A leucine on a loop between helices marks this site on Enterocin A Immunity, a protein from Bacillales. Our binder is a nanobody. Its structures and binding outcomes all come from a prediction model, with nothing measured.

Target: MSAKNKLKIDEQKVLNDIYDLVLDPNTLEQERNVLLSCKNSIEKGGNLFFCIRQLQKDLRPFAIKLELSTKVSKYYVEISNYKTFDRRFSIGFFW

Starting nanobody: QVQLQESGGGLVQPGGSLRLSCAASGTIFALLGMGWYRQAPGKERELVASIIGRGLISYAESVEGRFTISRDNVKNTLYLQMNSLKPEDTAMYYCRDGVTDSWGQGTQVTVSS

The predicted pose of the binder on its target:
């Protein structure tokens, strides 16, 4: 499978995940705003990895205050999972 | 549903230490966010420390360097190690599961000379 096909599949999965979170009735309005901003950036051709990092950054203030809804909290933990990113990229790239 | 029970509070002299425990039963504990809150008389409840996911930890400025949050996922227990206690730390301390918005009944910490 070519690199372009893999990237496109990953992008579509992220868009589907965000769409499902936005439609969830338990998602909070401030969460919905941040999720939609991320979705819009990806749809306008933004780099998928940077868009996900921005989503993490935007959700972090709510996360550390334990103010995220259940499904968004699970998603935040998943995208912040240390094993999802190479240690080289996780340490140097997030700063 | 998550049921939370705090323990370990008590009376201690300034500069002393206490270790609070919060036993959790029910829902899976390991991947979600939990925290310690405190409420002094006449004050609003405030977040003291939180732990999220695999170990994203945050502290209130007033306790950073003195308090340590940790958890034992085998025992489903959240801890707060409180060192160098000050009279200003006197409060009822509560454990919370942020996902289910479940609270314990609290444990009193009193720091008095």
């Amino acid at each position: 499978m070519s690199a372009k096909n893999k990237l496109k599949i990953d992008e579509q999965k992220v868009l589907n995940d965000i769409y499902d979170l936005v439609l969830d009735p338990n998602t909070l309005e401030q969460e919905r705003n941040v999720l939609l901003s991320c979705k819009n950036s990806i749809e306008k051709g933004g780099n998928l990895f940077f868009c996900i990092r921005q989503l993490q950054k935007d959700l972090r203030p709510f996360a550390i205050k334990l103010e995220l809804s259940t499904k968004v909290s699970k998603y935040y933990v998943e995208i912040s999972n240390y094993k999802t990113f190479d240690r080289r990229f996780s340490i140097g790239f997030f700063w | 549903q998550v049921q939370l029970q705090e323990s370990g509070g008590g009376l201690v002299q300034p500069g002393g230490s206490l270790r609070l425990s919060c036993a959790a039963s029910g829902t899976i504990f390991a991947l979600l966010g939990m925290g310690w809150y405190r409420q002094a008389p006449g004050k609003e409840r405030e977040l003291v420390a939180s732990i999220i996911g695999r170990g994203l930890i945050s502290y209130a400025e007033s306790v950073e360097g003195r308090f340590t949050i940790s958890r034992d996922n085998v025992k489903n227990t959240l801890y707060l190690q409180m060192n160098s206690l000050k009279p200003e730390d006197t409060a009822m301390y509560y454990c919370r599961d942020g996902v289910t918005d479940s609270w314990g009944q609290g444990t009193q910490v009193t720091v008095s000379s």

Numbering is sequential along each chain, not an antibody scheme. That leucine, the target's Leu66, initially meets the binder's Tyr37, Ser50, Ile52 and Arg96. Every substitution is made in the binder, and each mutant is built on and compared with the current lead.

Problem: What does methionine in place of Leu31 do in CDR1?

Solution: The calculation sees little difference, so the starting design stays. Leu31 only grazes the target's Val77, and methionine finds no lasting partner, though binder Leu32 now meets Val77.

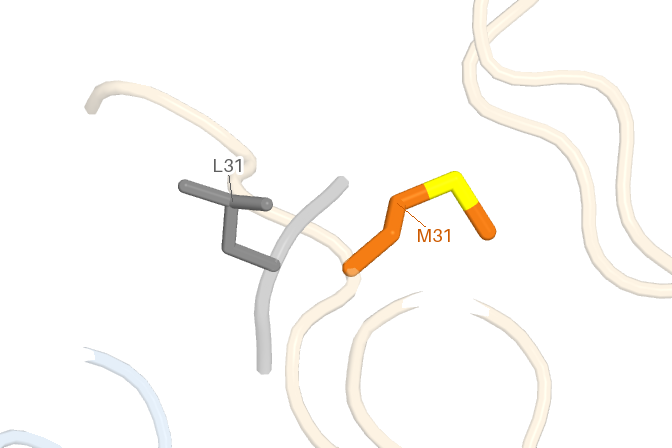
Methionine in place of Leu31, old binder overlaid on the new pose, with old side chains gray, new ones orange and target residues blue (none is near enough here). Dashes in these pictures mark polar contacts in a single prediction; a bond that most other predictions lack is treated as absent in the text.

Problem: How about valine in place of Ile52, in CDR2?

Solution: It outperforms in silico and becomes the current lead. Isoleucine rests against the target's Ala63, Ile64 and Leu66, while valine meets Ala63 and Tyr76. Losing one carbon may let this hydrophobic patch seat more comfortably.

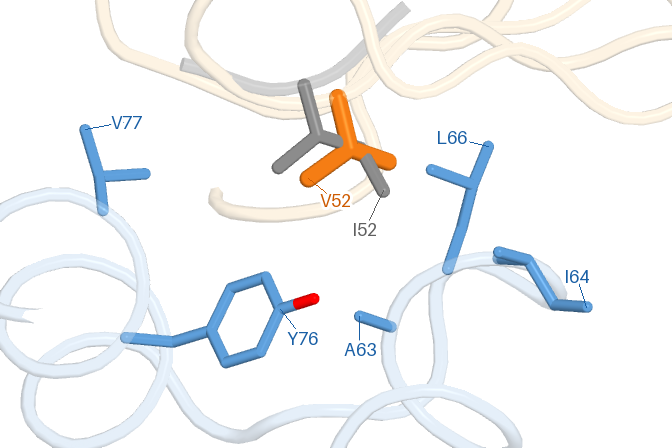
Valine in place of Ile52, with target Ala63, Ile64, Leu66, Tyr76 and Val77.

Problem: What follows from isoleucine in place of Ala30 and histidine in place of Leu56?

Solution: The mutant underperforms in silico, and the model cannot place it reliably. Ala30 has no stable contact to lose, whereas Leu56 lies against the target's Arg60, Ile64 and Tyr76. Either substitution could be responsible.

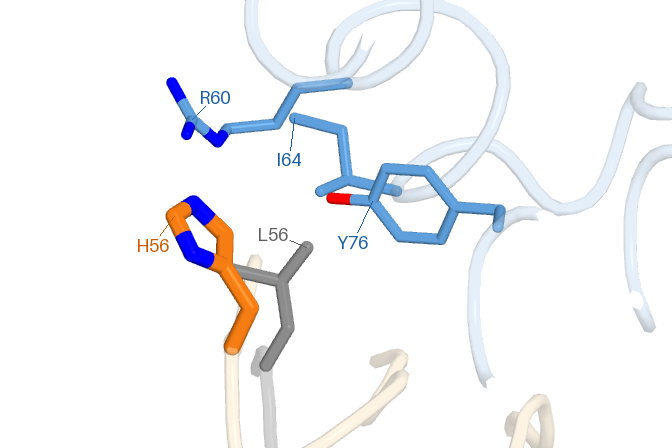
Histidine in place of Leu56, with target Arg60, Ile64 and Tyr76.

Problem: How does CDR2 take phenylalanine in place of Val52 and leucine in place of Ser58?

Solution: Binding is far less likely, by the model, and the pose is uncertain. Both originals sit against the target, Val52 at Ala63 and Tyr76 and Ser58 at Ile64, so crowding is plausible.

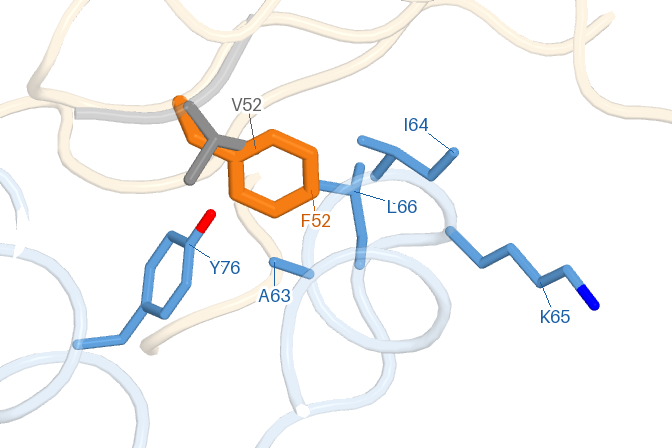
Phenylalanine in place of Val52, overlaid on the earlier pose, with target Ala63, Ile64, Leu66 and Tyr76.

Problem: What about threonine in place of Gly33, tyrosine in place of both Gly35 and Arg96, and alanine in place of Gly53?

Solution: The calculation strongly disfavors this set and settles on no trustworthy arrangement. In the current lead, Gly53 skims the target's Val77 and the others skim Leu66. Two new aromatic rings there may be too much.

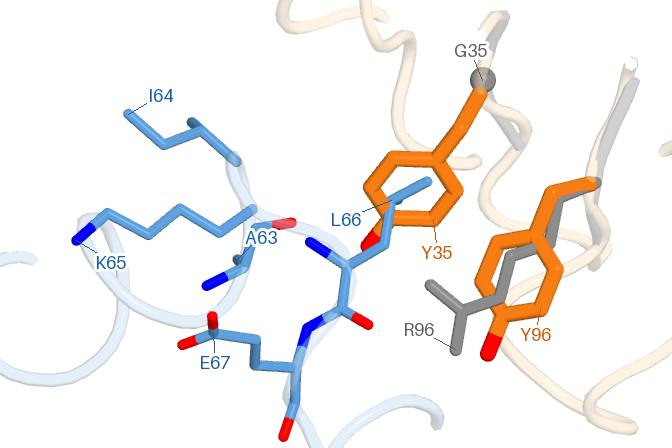
Tyrosines in place of Gly35 and Arg96, overlaid on the earlier pose, around target Leu66.

Problem: And phenylalanine in place of Leu31, with threonine in place of Val52?

Solution: This mutant underperforms badly in silico, with no dependable pose. Threonine resembles valine in shape but would bring a hydroxyl to the target's Ala63 and Tyr76. That may be costly, though the ring at 31, previously without a steady partner, could also matter.

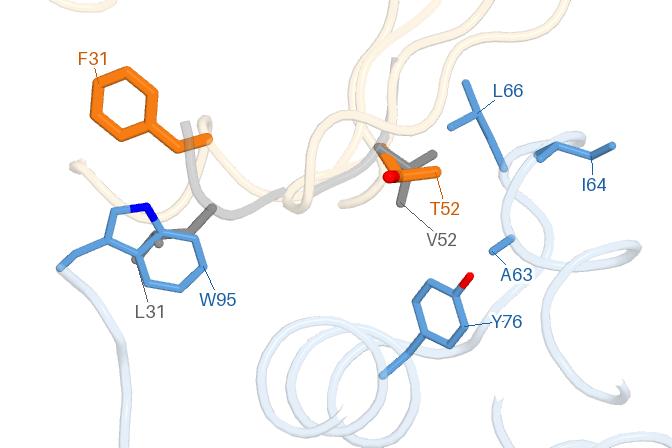
Threonine in place of Val52 and phenylalanine in place of Leu31, overlaid on the earlier pose, with target Ala63, Tyr76 and Trp95.

Problem: What comes of methionine in place of Gly33 and aspartate in place of Leu56?

Solution: The pair is strongly favored by the calculation and becomes the current lead. Where glycine merely brushes the target's Leu66, methionine reaches Leu66, Ser73 and Tyr76. Aspartate gives up leucine's contacts with Ile64 and Tyr76 but forms a salt bridge to Arg60. Filling space and pairing charges may both help, even as binder Val99 loses its backbone hydrogen bond to target Thr70.

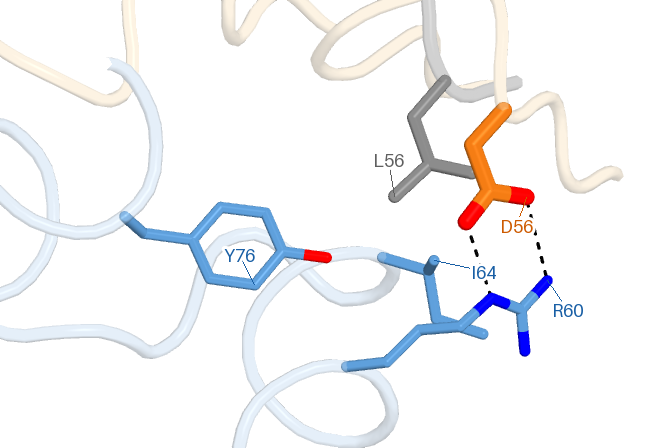
Aspartate in place of Leu56, with target Arg60, Ile64 and Tyr76.

Problem: What about asparagine in place of Leu32, aspartate in place of Arg54, and alanine in place of both Ser58 and Gly98?

Solution: The mutant is more likely to bind, by the model, and all four substitutions carry forward. Positions 32 and 58 keep their target partners, Val77 and Ile64, and 54 stays peripheral. Ala98 now presses on Leu66, where glycine only grazed Ser73. Binder Met33 also gains Ala63, and Val99 gains Ser73. Closer packing may explain the gain, but no substitution is isolated.

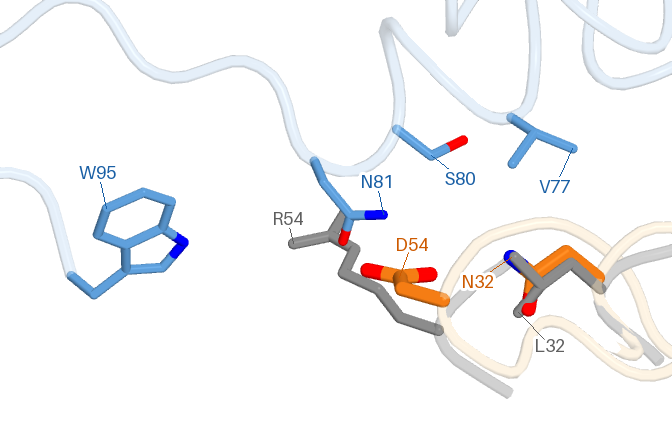
Aspartate in place of Arg54 and asparagine in place of Leu32, with target Val77, Ser80, Asn81 and Trp95.

Problem: What happens with leucine in place of Asn32 and methionine in place of Arg96?

Solution: The calculation disfavors it. Position 32 touches the target's Val77 either way, but methionine cannot reproduce Arg96's hydrogen bond to the Leu66 backbone. That is a likely cost, alongside lost contacts at binder Val52 and Val99.

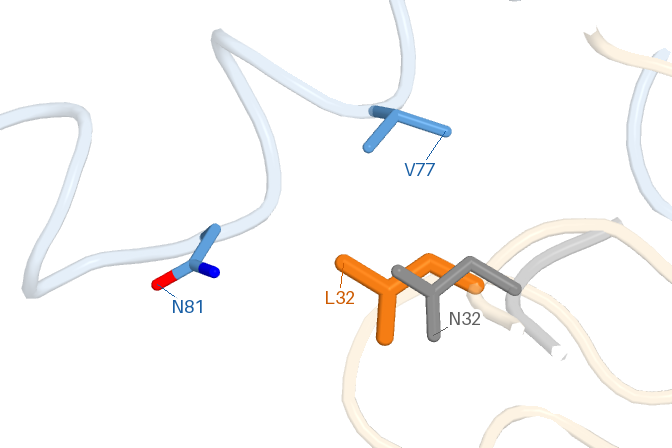
Leucine in place of Asn32, with target Val77 and Asn81.

Problem: How does the binder fare with serine in place of Gly53, glutamate in place of Asp54, lysine in place of Arg96 and valine in place of Ala98?

Solution: It is far less likely to bind, by the model. Val98 still meets the target's Leu66, but the other three make no lasting contact. Lysine keeps the charge yet loses the backbone hydrogen bond, suggesting that arginine's reach and geometry matter.

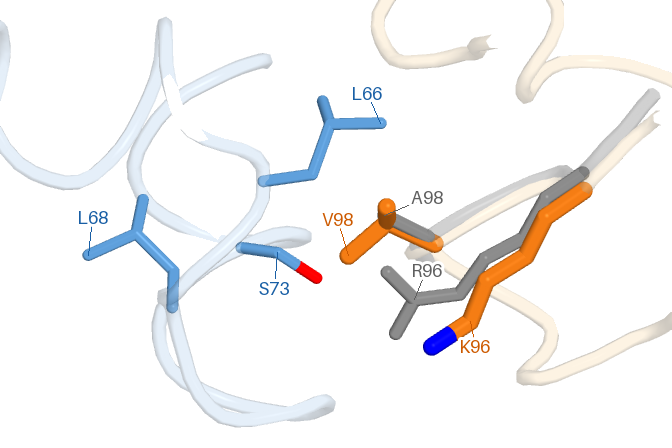
Valine in place of Ala98 and lysine in place of Arg96, with target Leu66, Leu68 and Ser73.

Problem: What of asparagine in place of Met33, isoleucine in place of Gly53, leucine in place of Asp54 and tyrosine in place of Ala58?

Solution: The mutant underperforms in silico. Ile53 and Leu54 add packing around the target's Ser80, and Tyr58 meets Lys65 instead of Ile64. Asn33 trades methionine's spread across Ala63, Ser73, Tyr76 and Val77 for a hydrogen bond to Ser73. Gains at the rim may not repay losses at the center.

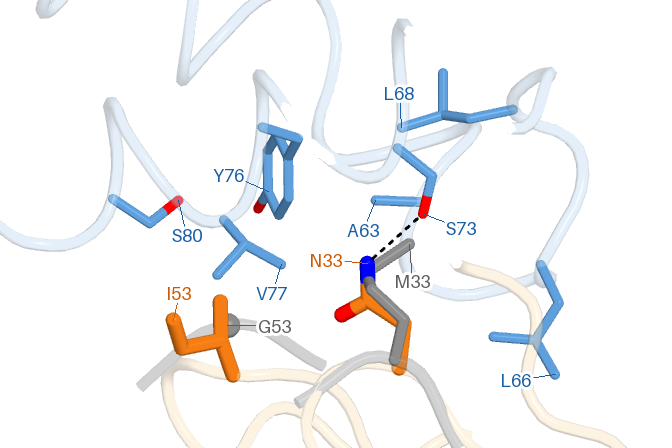
Asparagine in place of Met33 and isoleucine in place of Gly53, with target Ser73, Tyr76, Val77 and Ser80.

Problem: What do valine in place of Met34 and serine in place of Ala98 do?

Solution: In silico it is a draw, and the current lead stays. Position 34 hardly reaches the target's Leu66 in either form. Ser98 keeps the Leu66 contact and adds a hydrogen bond to Ser73, without evident net benefit.

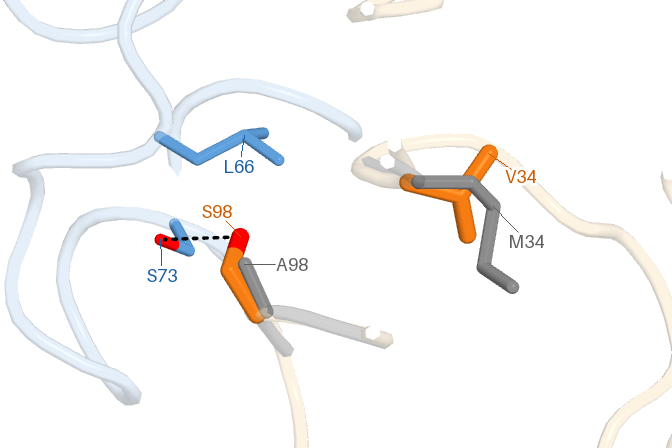
Serine in place of Ala98 and valine in place of Met34, with target Leu66 and Ser73.

Problem: How does CDR3 respond to phenylalanine in place of Ala98?

Solution: The calculation disfavors it heavily. The ring extends beyond the target's Leu66 to Leu68 and Ser73, but binder Arg96 loses its hydrogen bond and Val99 loses Ser73. The bulk apparently displaces its neighbors.

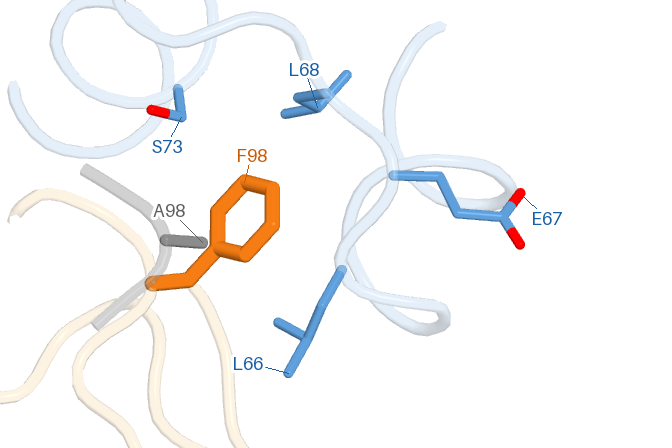
Phenylalanine in place of Ala98, with target Leu66, Glu67, Leu68 and Ser73.

Problem: What changes with asparagine in place of Asp54?

Solution: Predicted binding is about the same, and aspartate stays. Both merely skirt the target's Ser80 and Asn81, so the negative charge seems dispensable.

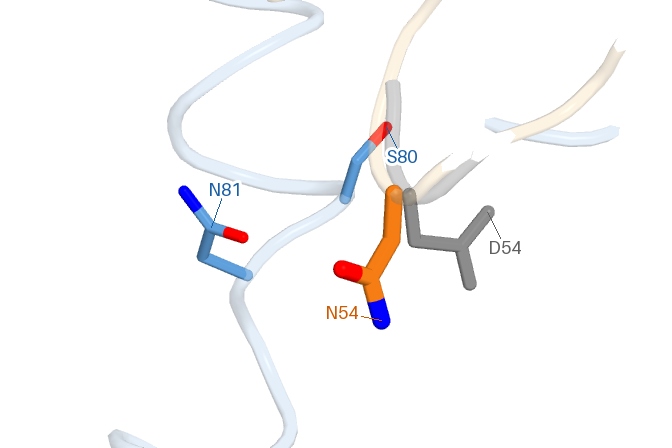
Asparagine in place of Asp54, with target Ser80 and Asn81.

Problem: What about isoleucine in place of Met33 and leucine in place of Val99?

Solution: The pair underperforms by a wide margin in silico. Leu99 retains the target's Ser73 and Lys74, but Ile33 meets only Leu66. A shorter, branched chain probably cannot span methionine's patch.

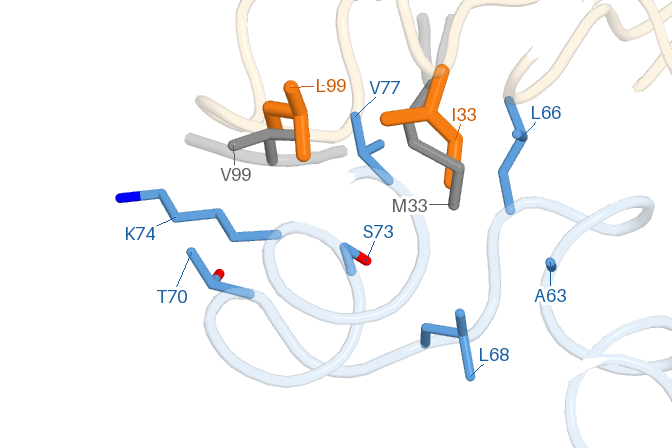
Isoleucine in place of Met33 and leucine in place of Val99, with target Ala63, Leu66, Ser73, Lys74 and Val77.

Problem: What results from histidine in place of Ser50 and aspartate in place of Gly53?

Solution: The model finds binding much less likely and cannot position the mutant with confidence. Ser50 hydrogen bonds to the target's Ile64 backbone beside Leu66, where a ring may not fit. Asp53 could also be unwelcome near Tyr76.

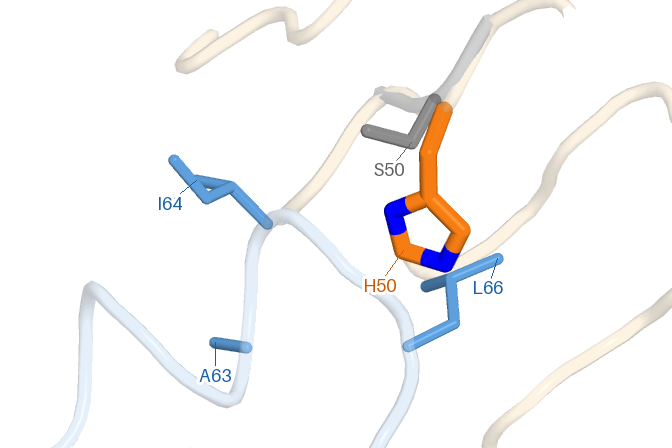
Histidine in place of Ser50, overlaid on the earlier pose, with target Ala63, Ile64 and Leu66.

The best design overall carries Asn32, Met33, Val52, Asp54, Asp56, Ala58 and Ala98. It far outperforms the start in silico, with a confidently modelled interface.

Final nanobody: QVQLQESGGGLVQPGGSLRLSCAASGTIFALNMMGWYRQAPGKERELVASIVGDGDIAYAESVEGRFTISRDNVKNTLYLQMNSLKPEDTAMYYCRDAVTDSWGQGTQVTVSS

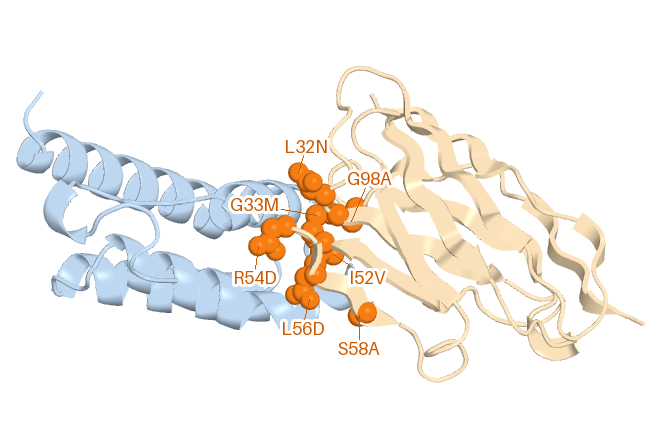
The final complex, target pale blue and binder pale orange, with substituted side chains as orange spheres.

The predictions favor a binder that surrounds the target's Leu66 with Tyr37, Ser50 and a small residue at 98, while Ser50 and Arg96 hydrogen bond to the backbone of target Ile64 and Leu66. They favor long, flexible methionine at 33 across target Ala63 to Val77, compact hydrophobic valine at 52, and aspartate at 56 facing target Arg60. Binder Asn32, Leu47, Ala58 and Val99 complete the packing, and the charge at 54 seems optional.

The clearest thing to avoid is a bulky ring at 98. Replacing Met33, Ser50 or Arg96, or enlarging 53 or 58, also looks risky, though those substitutions are only seen in combination.